The binder covers a largely hydrophobic patch on a CYTH domain-containing protein from the Microgenomates group, where several strands meet short helices and loops. It is a 70-residue minibinder, two helices joined by an acidic linker. All structures and binding effects here are model predictions, and experiments might show otherwise.

Target sequence: MNDISVRFPVNDSRKKILEDLCVSKKQLPGIRDVMFKPISMDLNQYHPNKICLRLREFSDGHASLIEIQTVKAVTGYSDEKKTFGEGNLADLERIAKEMNFEKWGEMSVNSTEYTMSNNGSTTIALVQNIIPVGEFIKIESPTAKAINNFLKELNVSEEEKIERNAAVLLGEHLGLIAKP

Starting binder, the first lead: MSLFKKILKFLSKYFIRLFKRSDDDDDDDDDDDDDDEDEDYDEMQKLFQKAFNFAKKKLEKEDKKKKKKK

The two are predicted to dock like this:
Amino acid sequence: MNDISVRFPVNDSRKKILEDLCVSKKQLPGIRDVMFKPISMDLNQYHPNKICLRLREFSDGHASLIEIQTVKAVTGYSDEKKTFGEGNLADLERIAKEMNFEKWGEMSVNSTEYTMSNNGSTTIALVQNIIPVGEFIKIESPTAKAINNFLKELNVSEEEKIERNAAVLLGEHLGLIAKP
Amino acid sequence: MSLFKKILKFLSKYFIRLFKRSDDDDDDDDDDDDDDEDEDYDEMQKLFQKAFNFAKKKLEKEDKKKKKKK
């Protein structure tokens, strides 16, 4: 049900491999995430790698109030999303504030999706520009075997693997969460 | 104190408990804790939904009052 994810740095060689191997490629509609935390906790105590409340605005102007639960896997991590409501961003921000949550960060994500087929297994690779954090490749698959095979094909070292969610990366970039 | 404020206080305490548990070093038993954490997560999500619904209703009421005054 929930795919396993891992991120690593993008480079030209890795992009070329994705172009050569993919069965399809498409540009996803951009999203904008506004990150919230309880007013009662500062960010170094909250640490969004377990639960992160987000207002996700889509390119058509609609927004959702969602919670992302992140669970560590043997390789990588998996996310589970719960949607509490939909509407416009301003209304959802009012609701979050009324719930005693406060904004701590914001990011925009633009992704190019590569659908990969490797030995009967389907893997999704996303070349993501996460503003303001940086550019990454994120791979998603139902199995750790497929993840590990693809990591080998892209020549990804153990040190390059990023096994924490994008909200944590944002916190690190902003100097609000200590880097590992 | 209103029901809404009680829900928000419980939610805040639940959040604090959830993140403090990861700092506990006196227990090497990982399997039993995973089961309890799943139930706690489900209850937290129910509280999130209740708080959302209450906050939404409260703000809609306030908007109606402002609209009537105009």

Residues belong to the binder unless marked as the target's.

Step 1 is p.Phe19His/p.Phe48Asn. Phe19, in helix 1, touches target Met41, Tyr46 and Lys50; Phe48, in helix 2, touches target Phe84, Met99 and Phe101. Computed against the current lead, binding is about flat. The binder shifts and His19 disengages, while Asn48 keeps target Phe84 and hydrogen-bonds to target Glu67, perhaps offsetting lost packing. The lead stays.

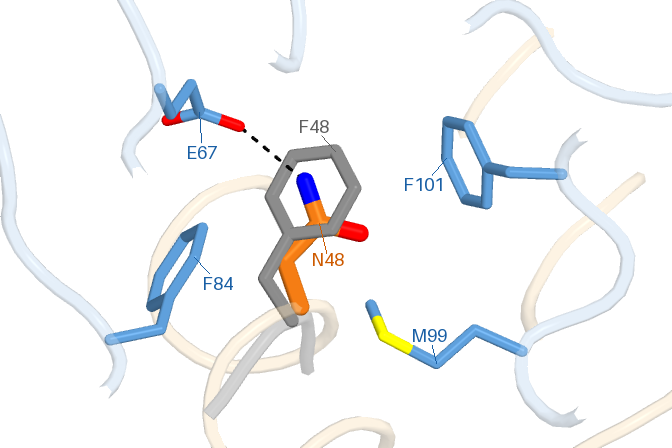
Close-up of p.Phe48Asn with target Glu67, Phe84, Met99 and Phe101, the old side chain gray, the new one orange and target residues blue. Throughout, dashed lines are the polar contacts of just the one model drawn; the text counts only contacts that most of the models share.

Step 2 is p.Phe52Ile. Phe52, in helix 2, nestles among target Leu65, Phe84, Gly85, Leu92, Ile95 and Met99. According to the structural model, binding decreases. Ile52 misses target Gly85 and Leu92, and the binder moves. A shorter, branched side chain probably underfills this pocket.

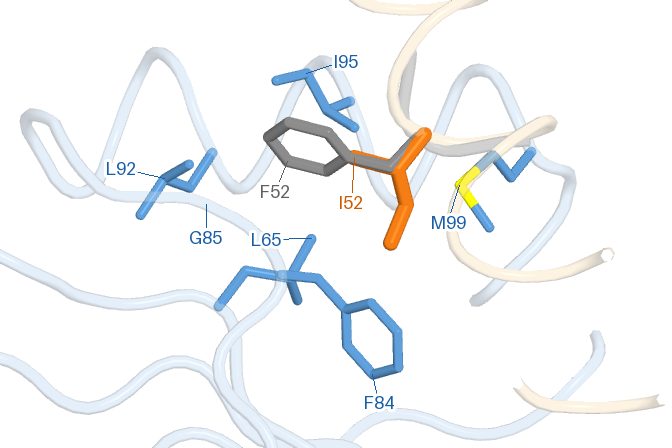
p.Phe52Ile with target Leu65, Phe84, Gly85, Leu92, Ile95 and Met99.

Step 3 is p.Lys58Pro, at a helix 2 lysine salt-bridged to target Glu98. The variant shows a large loss in predicted affinity. Pro58 makes no lasting contact, and the bridge from Asp63 to target Arg94 also goes. Proline lacks a backbone NH, so helix distortion likely compounds the lost charge.

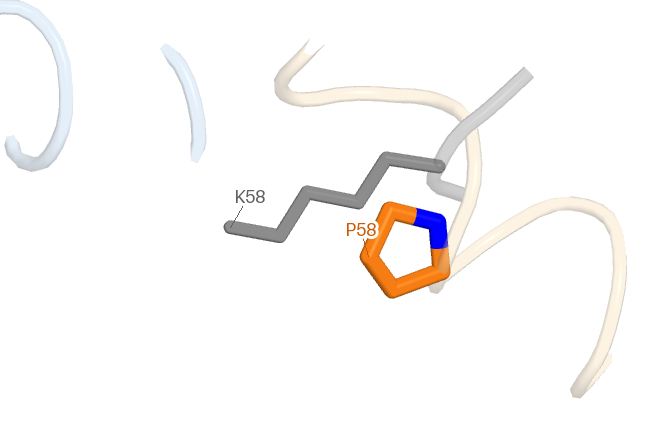
p.Lys58Pro, with the old binder overlaid on the new pose.

Step 4 is p.Leu8Met, where helix 1 meets target Met99. Computed binding is level with the current lead. Met8 holds no stable contact, suggesting that this one matters little. The edit is dropped.

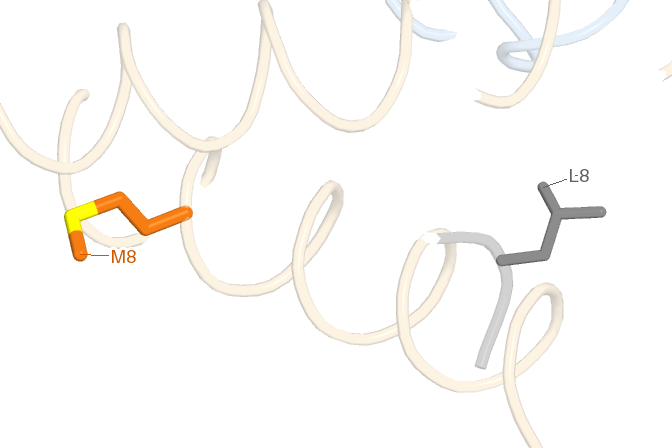
p.Leu8Met, with the old binder overlaid on the new pose.

Step 5 is p.Phe48Ile, replacing the ring that touches target Phe84, Met99 and Phe101. In the model, binding increases. Ile48 keeps only target Phe84, but Leu18 gains a backbone hydrogen bond to target Lys50 and Phe19 reaches target His47. Less bulk may let helix 1 settle against that loop. This becomes the current lead.

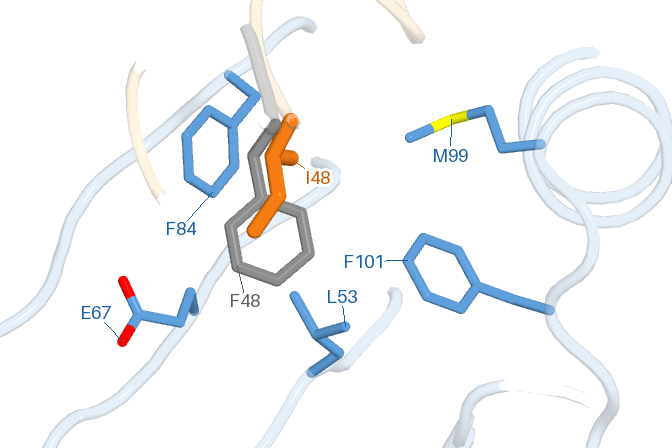
p.Phe48Ile with target Leu53, Glu67, Phe84, Met99 and Phe101.

Step 6 is p.Leu8Lys/p.Phe52Leu. Leu8 touches target Met99, and Phe52 fills the pocket around target Leu65 and Ile95. Predicted affinity falls steeply. The model cannot place the binder reliably, so new contacts are unknown. Either the added charge or the missing ring could be responsible.

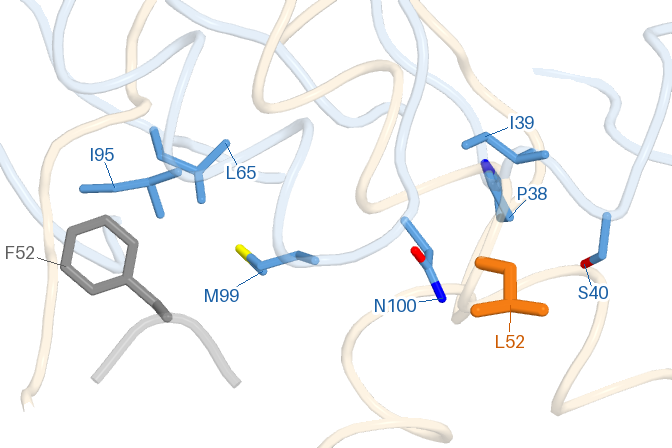
p.Phe52Leu, overlaid on the earlier pose, with target residues including Leu65, Ile95 and Met99.

Step 7 is p.Tyr41Glu. Tyr41, in helix 2, lies against target Ile51 and hydrogen-bonds to target Glu67 and Gln69. Against the current lead, the computed outcome is negative for binding. Glu41 retains only a contact with target Gln69. It likely covers the isoleucine poorly, and cannot replace a hydroxyl as a donor to glutamate.

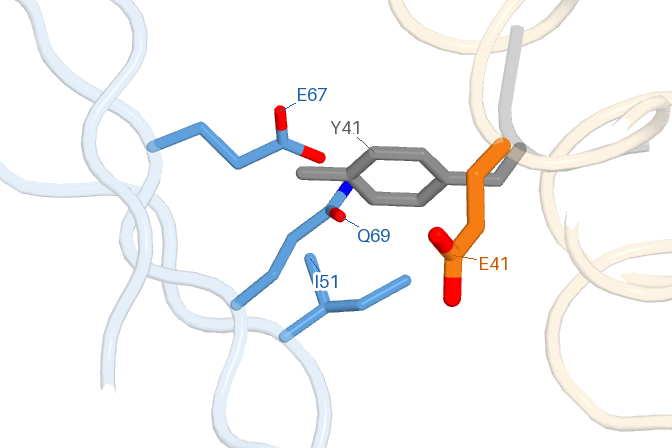
p.Tyr41Glu with target Ile51, Glu67 and Gln69.

Step 8 is p.Phe19Pro/p.Phe52Leu. Phe19 spans target Met41, Tyr46, His47, Lys50 and Ile51, while Phe52 occupies its hydrophobic pocket. According to the model, binding decreases sharply, and no dependable placement emerges. Leu52 is shared with step 6, which casts suspicion on it, but proline could also disrupt helix 1.

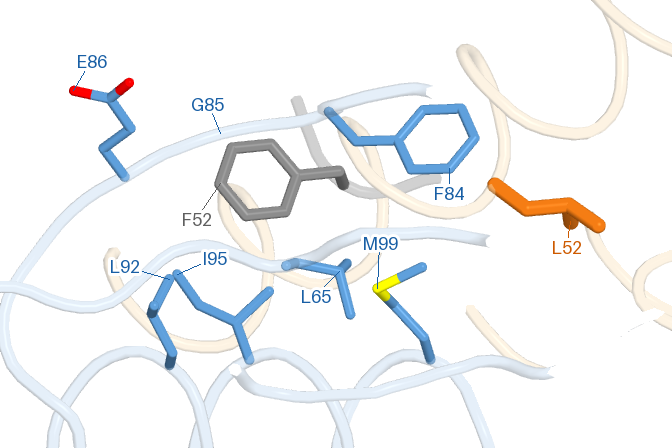
p.Phe52Leu, overlaid on the earlier pose, with target residues including Leu65, Phe84, Leu92 and Ile95.

Step 9 is p.Asp29Gly/p.Phe52Tyr, pairing a linker residue that makes no regular contact with the pocket phenylalanine. The variant shows essentially no change in predicted affinity. Gly29 stays free, and Tyr52 keeps all of the phenylalanine's partners, suggesting that the pocket favors an aromatic ring. Neither edit is kept.

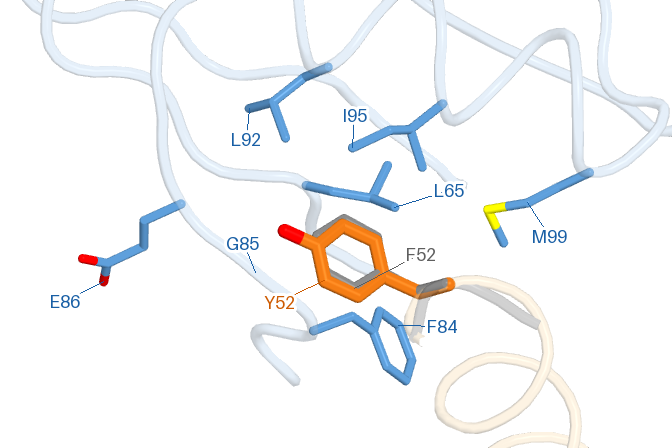
p.Phe52Tyr with target residues including Leu65, Phe84, Leu92, Ile95 and Met99.

Step 10 is p.Leu8Tyr/p.Gln45Asp. Leu8 touches target Met99; Gln45, in helix 2, hydrogen-bonds to target Glu67 and rests on target Lys82 and Phe84. Computed binding is weaker than the current lead's. The binder shifts and Tyr8 disengages. Asp45 bonds to target Lys82 and Gln69 but sits near target Glu67. Repulsion there may outweigh the new bonds, though the edits are not separable.

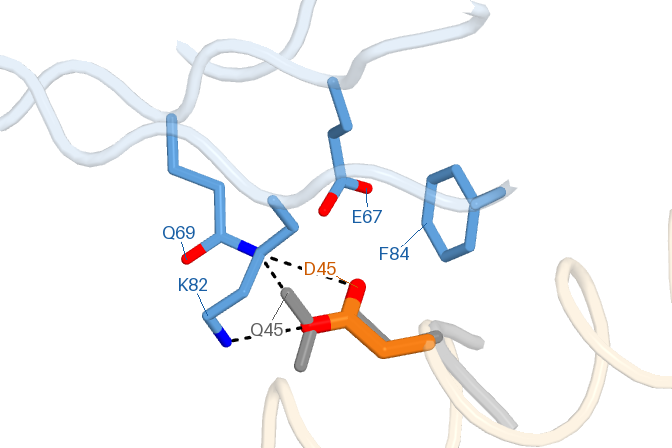
p.Gln45Asp with target Glu67, Gln69, Lys82 and Phe84.

Step 11 is p.Ser22Val, at a linker residue that grazes target Lys50. The model leaves binding about unaffected. Val22 finds no regular partner, so little seems at stake, and the lead stands.

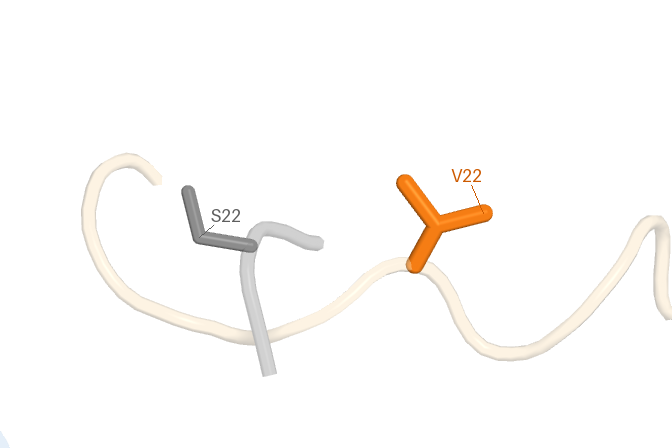
p.Ser22Val, with the old binder overlaid on the new pose.

Step 12 is p.Gln45Pro/p.Lys56Ile. In helix 2, Gln45 meets target Glu67, Lys82 and Phe84, and Lys56 leans on target Ile95. The variant shows a large predicted loss in affinity. Ile56 preserves its contact, but Pro45 keeps only target Phe84, and nearby Glu37 and Tyr41 lose interactions. A proline-distorted helix is the likelier cause, though neither edit is tested alone.

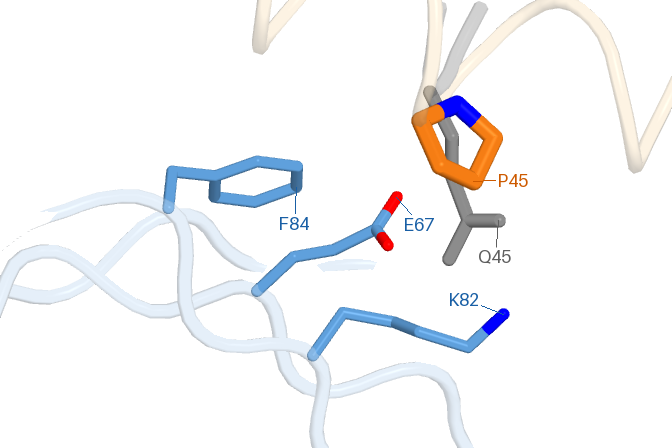
p.Gln45Pro with target Glu67, Lys82 and Phe84.

Step 13 is p.Glu39Lys, at a helix 2 position clear of the target. Computed against the current lead, binding is roughly flat. Lys39 is also unengaged, which probably explains why reversing the charge is tolerated. It is not retained.

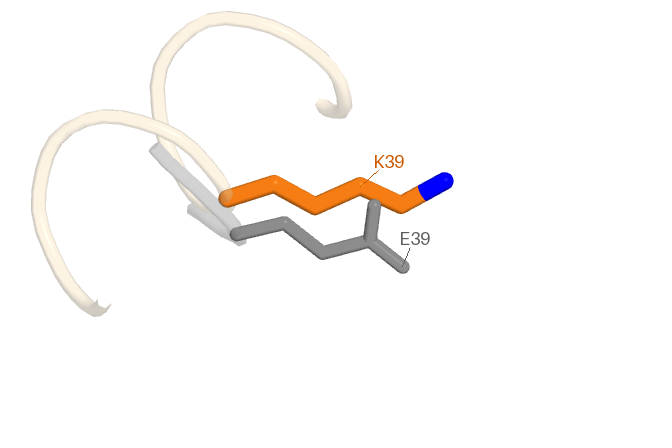
Close-up of p.Glu39Lys.

Step 14 is p.Phe4Leu, where the start of helix 1 rests on target Glu98. According to the model, binding hardly changes. Leu4 only brushes that glutamate, and some distant contacts lapse, so the ring appears dispensable. The lead is unchanged.

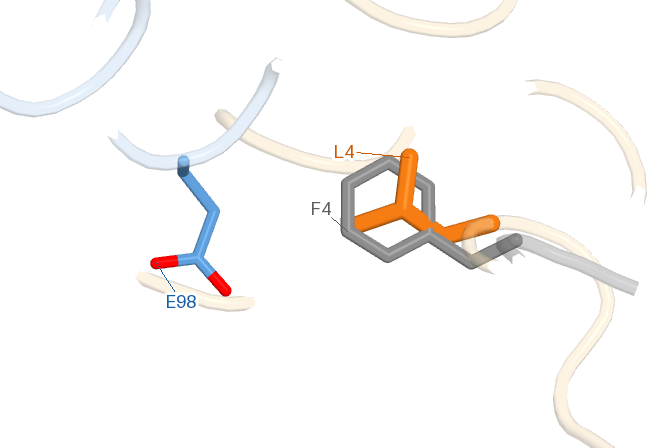
p.Phe4Leu with target Glu98.

Step 15 is p.Phe19Ser/p.Met44Leu. Phe19 covers target Met41, Tyr46, His47, Lys50 and Ile51; Met44, in helix 2, touches target Ile51. The variant shows a gain in predicted affinity. Leu44 makes only slight contact, while Ser19 keeps target Tyr46 and Ile51 and forms a backbone hydrogen bond with target His47. Arg21 now hydrogen-bonds to the backbone of target Asn44 and Gln45. Removing the ring may let the chain approach more closely, but credit belongs to the pair. Both edits join Ile48 in the current lead.

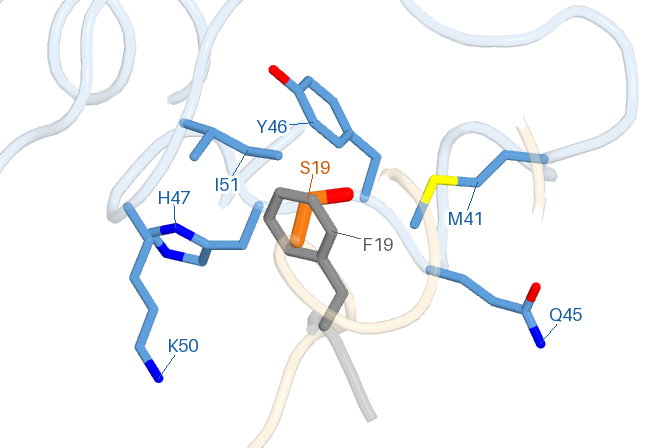
p.Phe19Ser with target Met41, Gln45, Tyr46, His47, Lys50 and Ile51.

Step 16 is p.Asp26Glu, at a linker residue with no persistent contact. Computed binding matches the current lead's closely. Glu26 keeps the charge and likewise finds no partner. The edit is set aside.

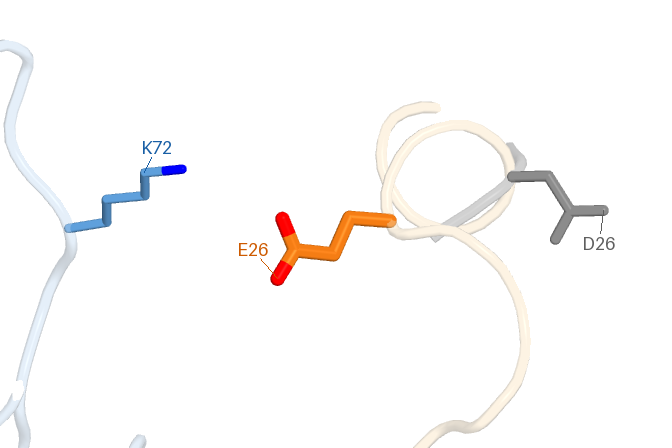
p.Asp26Glu, with the old binder overlaid on the new pose and target Lys72 drawn.

Step 17 is p.Ile16Met/p.Ala51Tyr. Ile16, in helix 1, touches target Met41; Ala51, in helix 2, touches target Met99. In the model, binding decreases greatly. Tyr51 hydrogen-bonds to target Asn100 and the target Met99 backbone, but the binder shifts, and Met16, Leu8, Leu11 and Ser12 lose contacts. The large ring may displace helix 1, although Met16 could contribute.

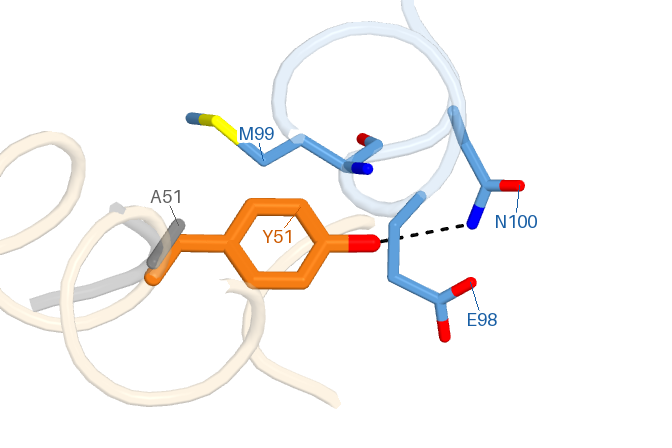
p.Ala51Tyr with target Glu98, Met99 and Asn100.

Step 18 is p.Ser19Thr/p.Ala51Gly. Ser19 meets target Tyr46, His47 and Ile51, and Ala51 meets target Met99. Predicted affinity shows a large loss. The binder moves, Thr19 disengages and Gly51 only skims target Met99. Threonine's branch may fit poorly, and glycine removes a methyl group and tends to loosen helices; either could matter.

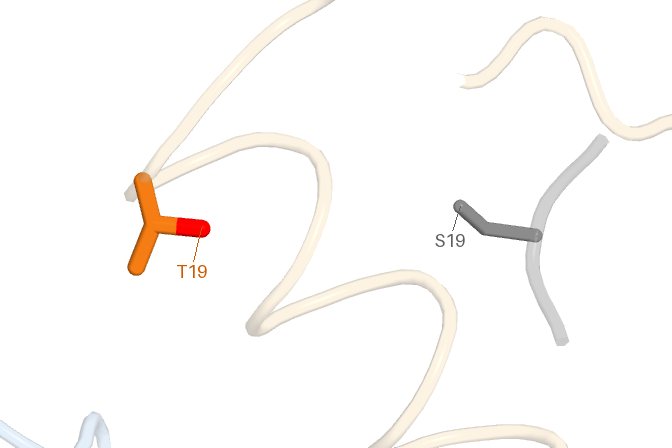
p.Ser19Thr, with the old binder overlaid on the new pose.

The best design is the step 15 lead, p.Phe19Ser/p.Met44Leu/p.Phe48Ile. It is predicted to bind far better than the starting binder, with a confidently modelled interface.

Final sequence: MSLFKKILKFLSKYFIRLSKRSDDDDDDDDDDDDDDEDEDYDELQKLIQKAFNFAKKKLEKEDKKKKKKK

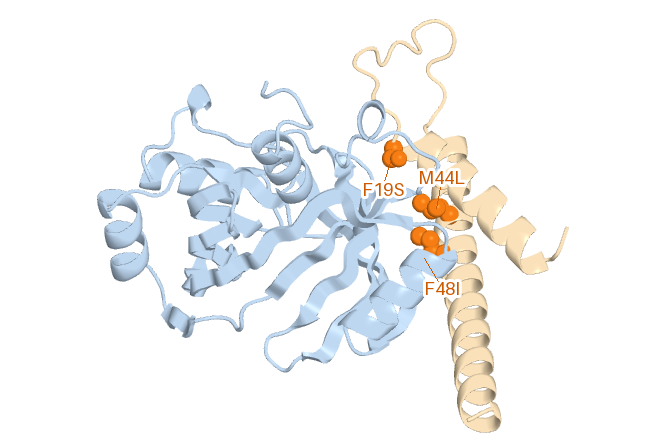
The final complex, with the target pale blue, the binder pale orange and side chains that differ from the start as orange spheres.

For this target, the predictions favor an aromatic ring at binder position 52, Phe or Tyr, in the pocket of target Leu65, Phe84, Leu92 and Ile95. Position 48 does better with isoleucine than phenylalanine beside target Phe84, and position 41 with tyrosine than glutamate beside target Ile51 and Gln69. Ser19, tested together with Leu44, accompanies backbone hydrogen bonding from itself and Arg21 to the target's Asn44–His47 stretch. Gln45 and Ala51 are worth keeping, though their replacements always come with other edits.

The final model also seats Phe15 among target Pro38, Tyr46 and Phe101, and pairs Glu37, Lys58 and Asp63 with target Lys50, Glu98 and Arg94, respectively; of these, only Lys58 is tested. Positions 4, 22, 26, 29 and 39 tolerate the changes tried, as position 8 does methionine. The predictions argue against proline in the helices, aliphatic residues at 52 and acidic side chains near target Glu67, and more tentatively against a bulky residue or glycine at 51.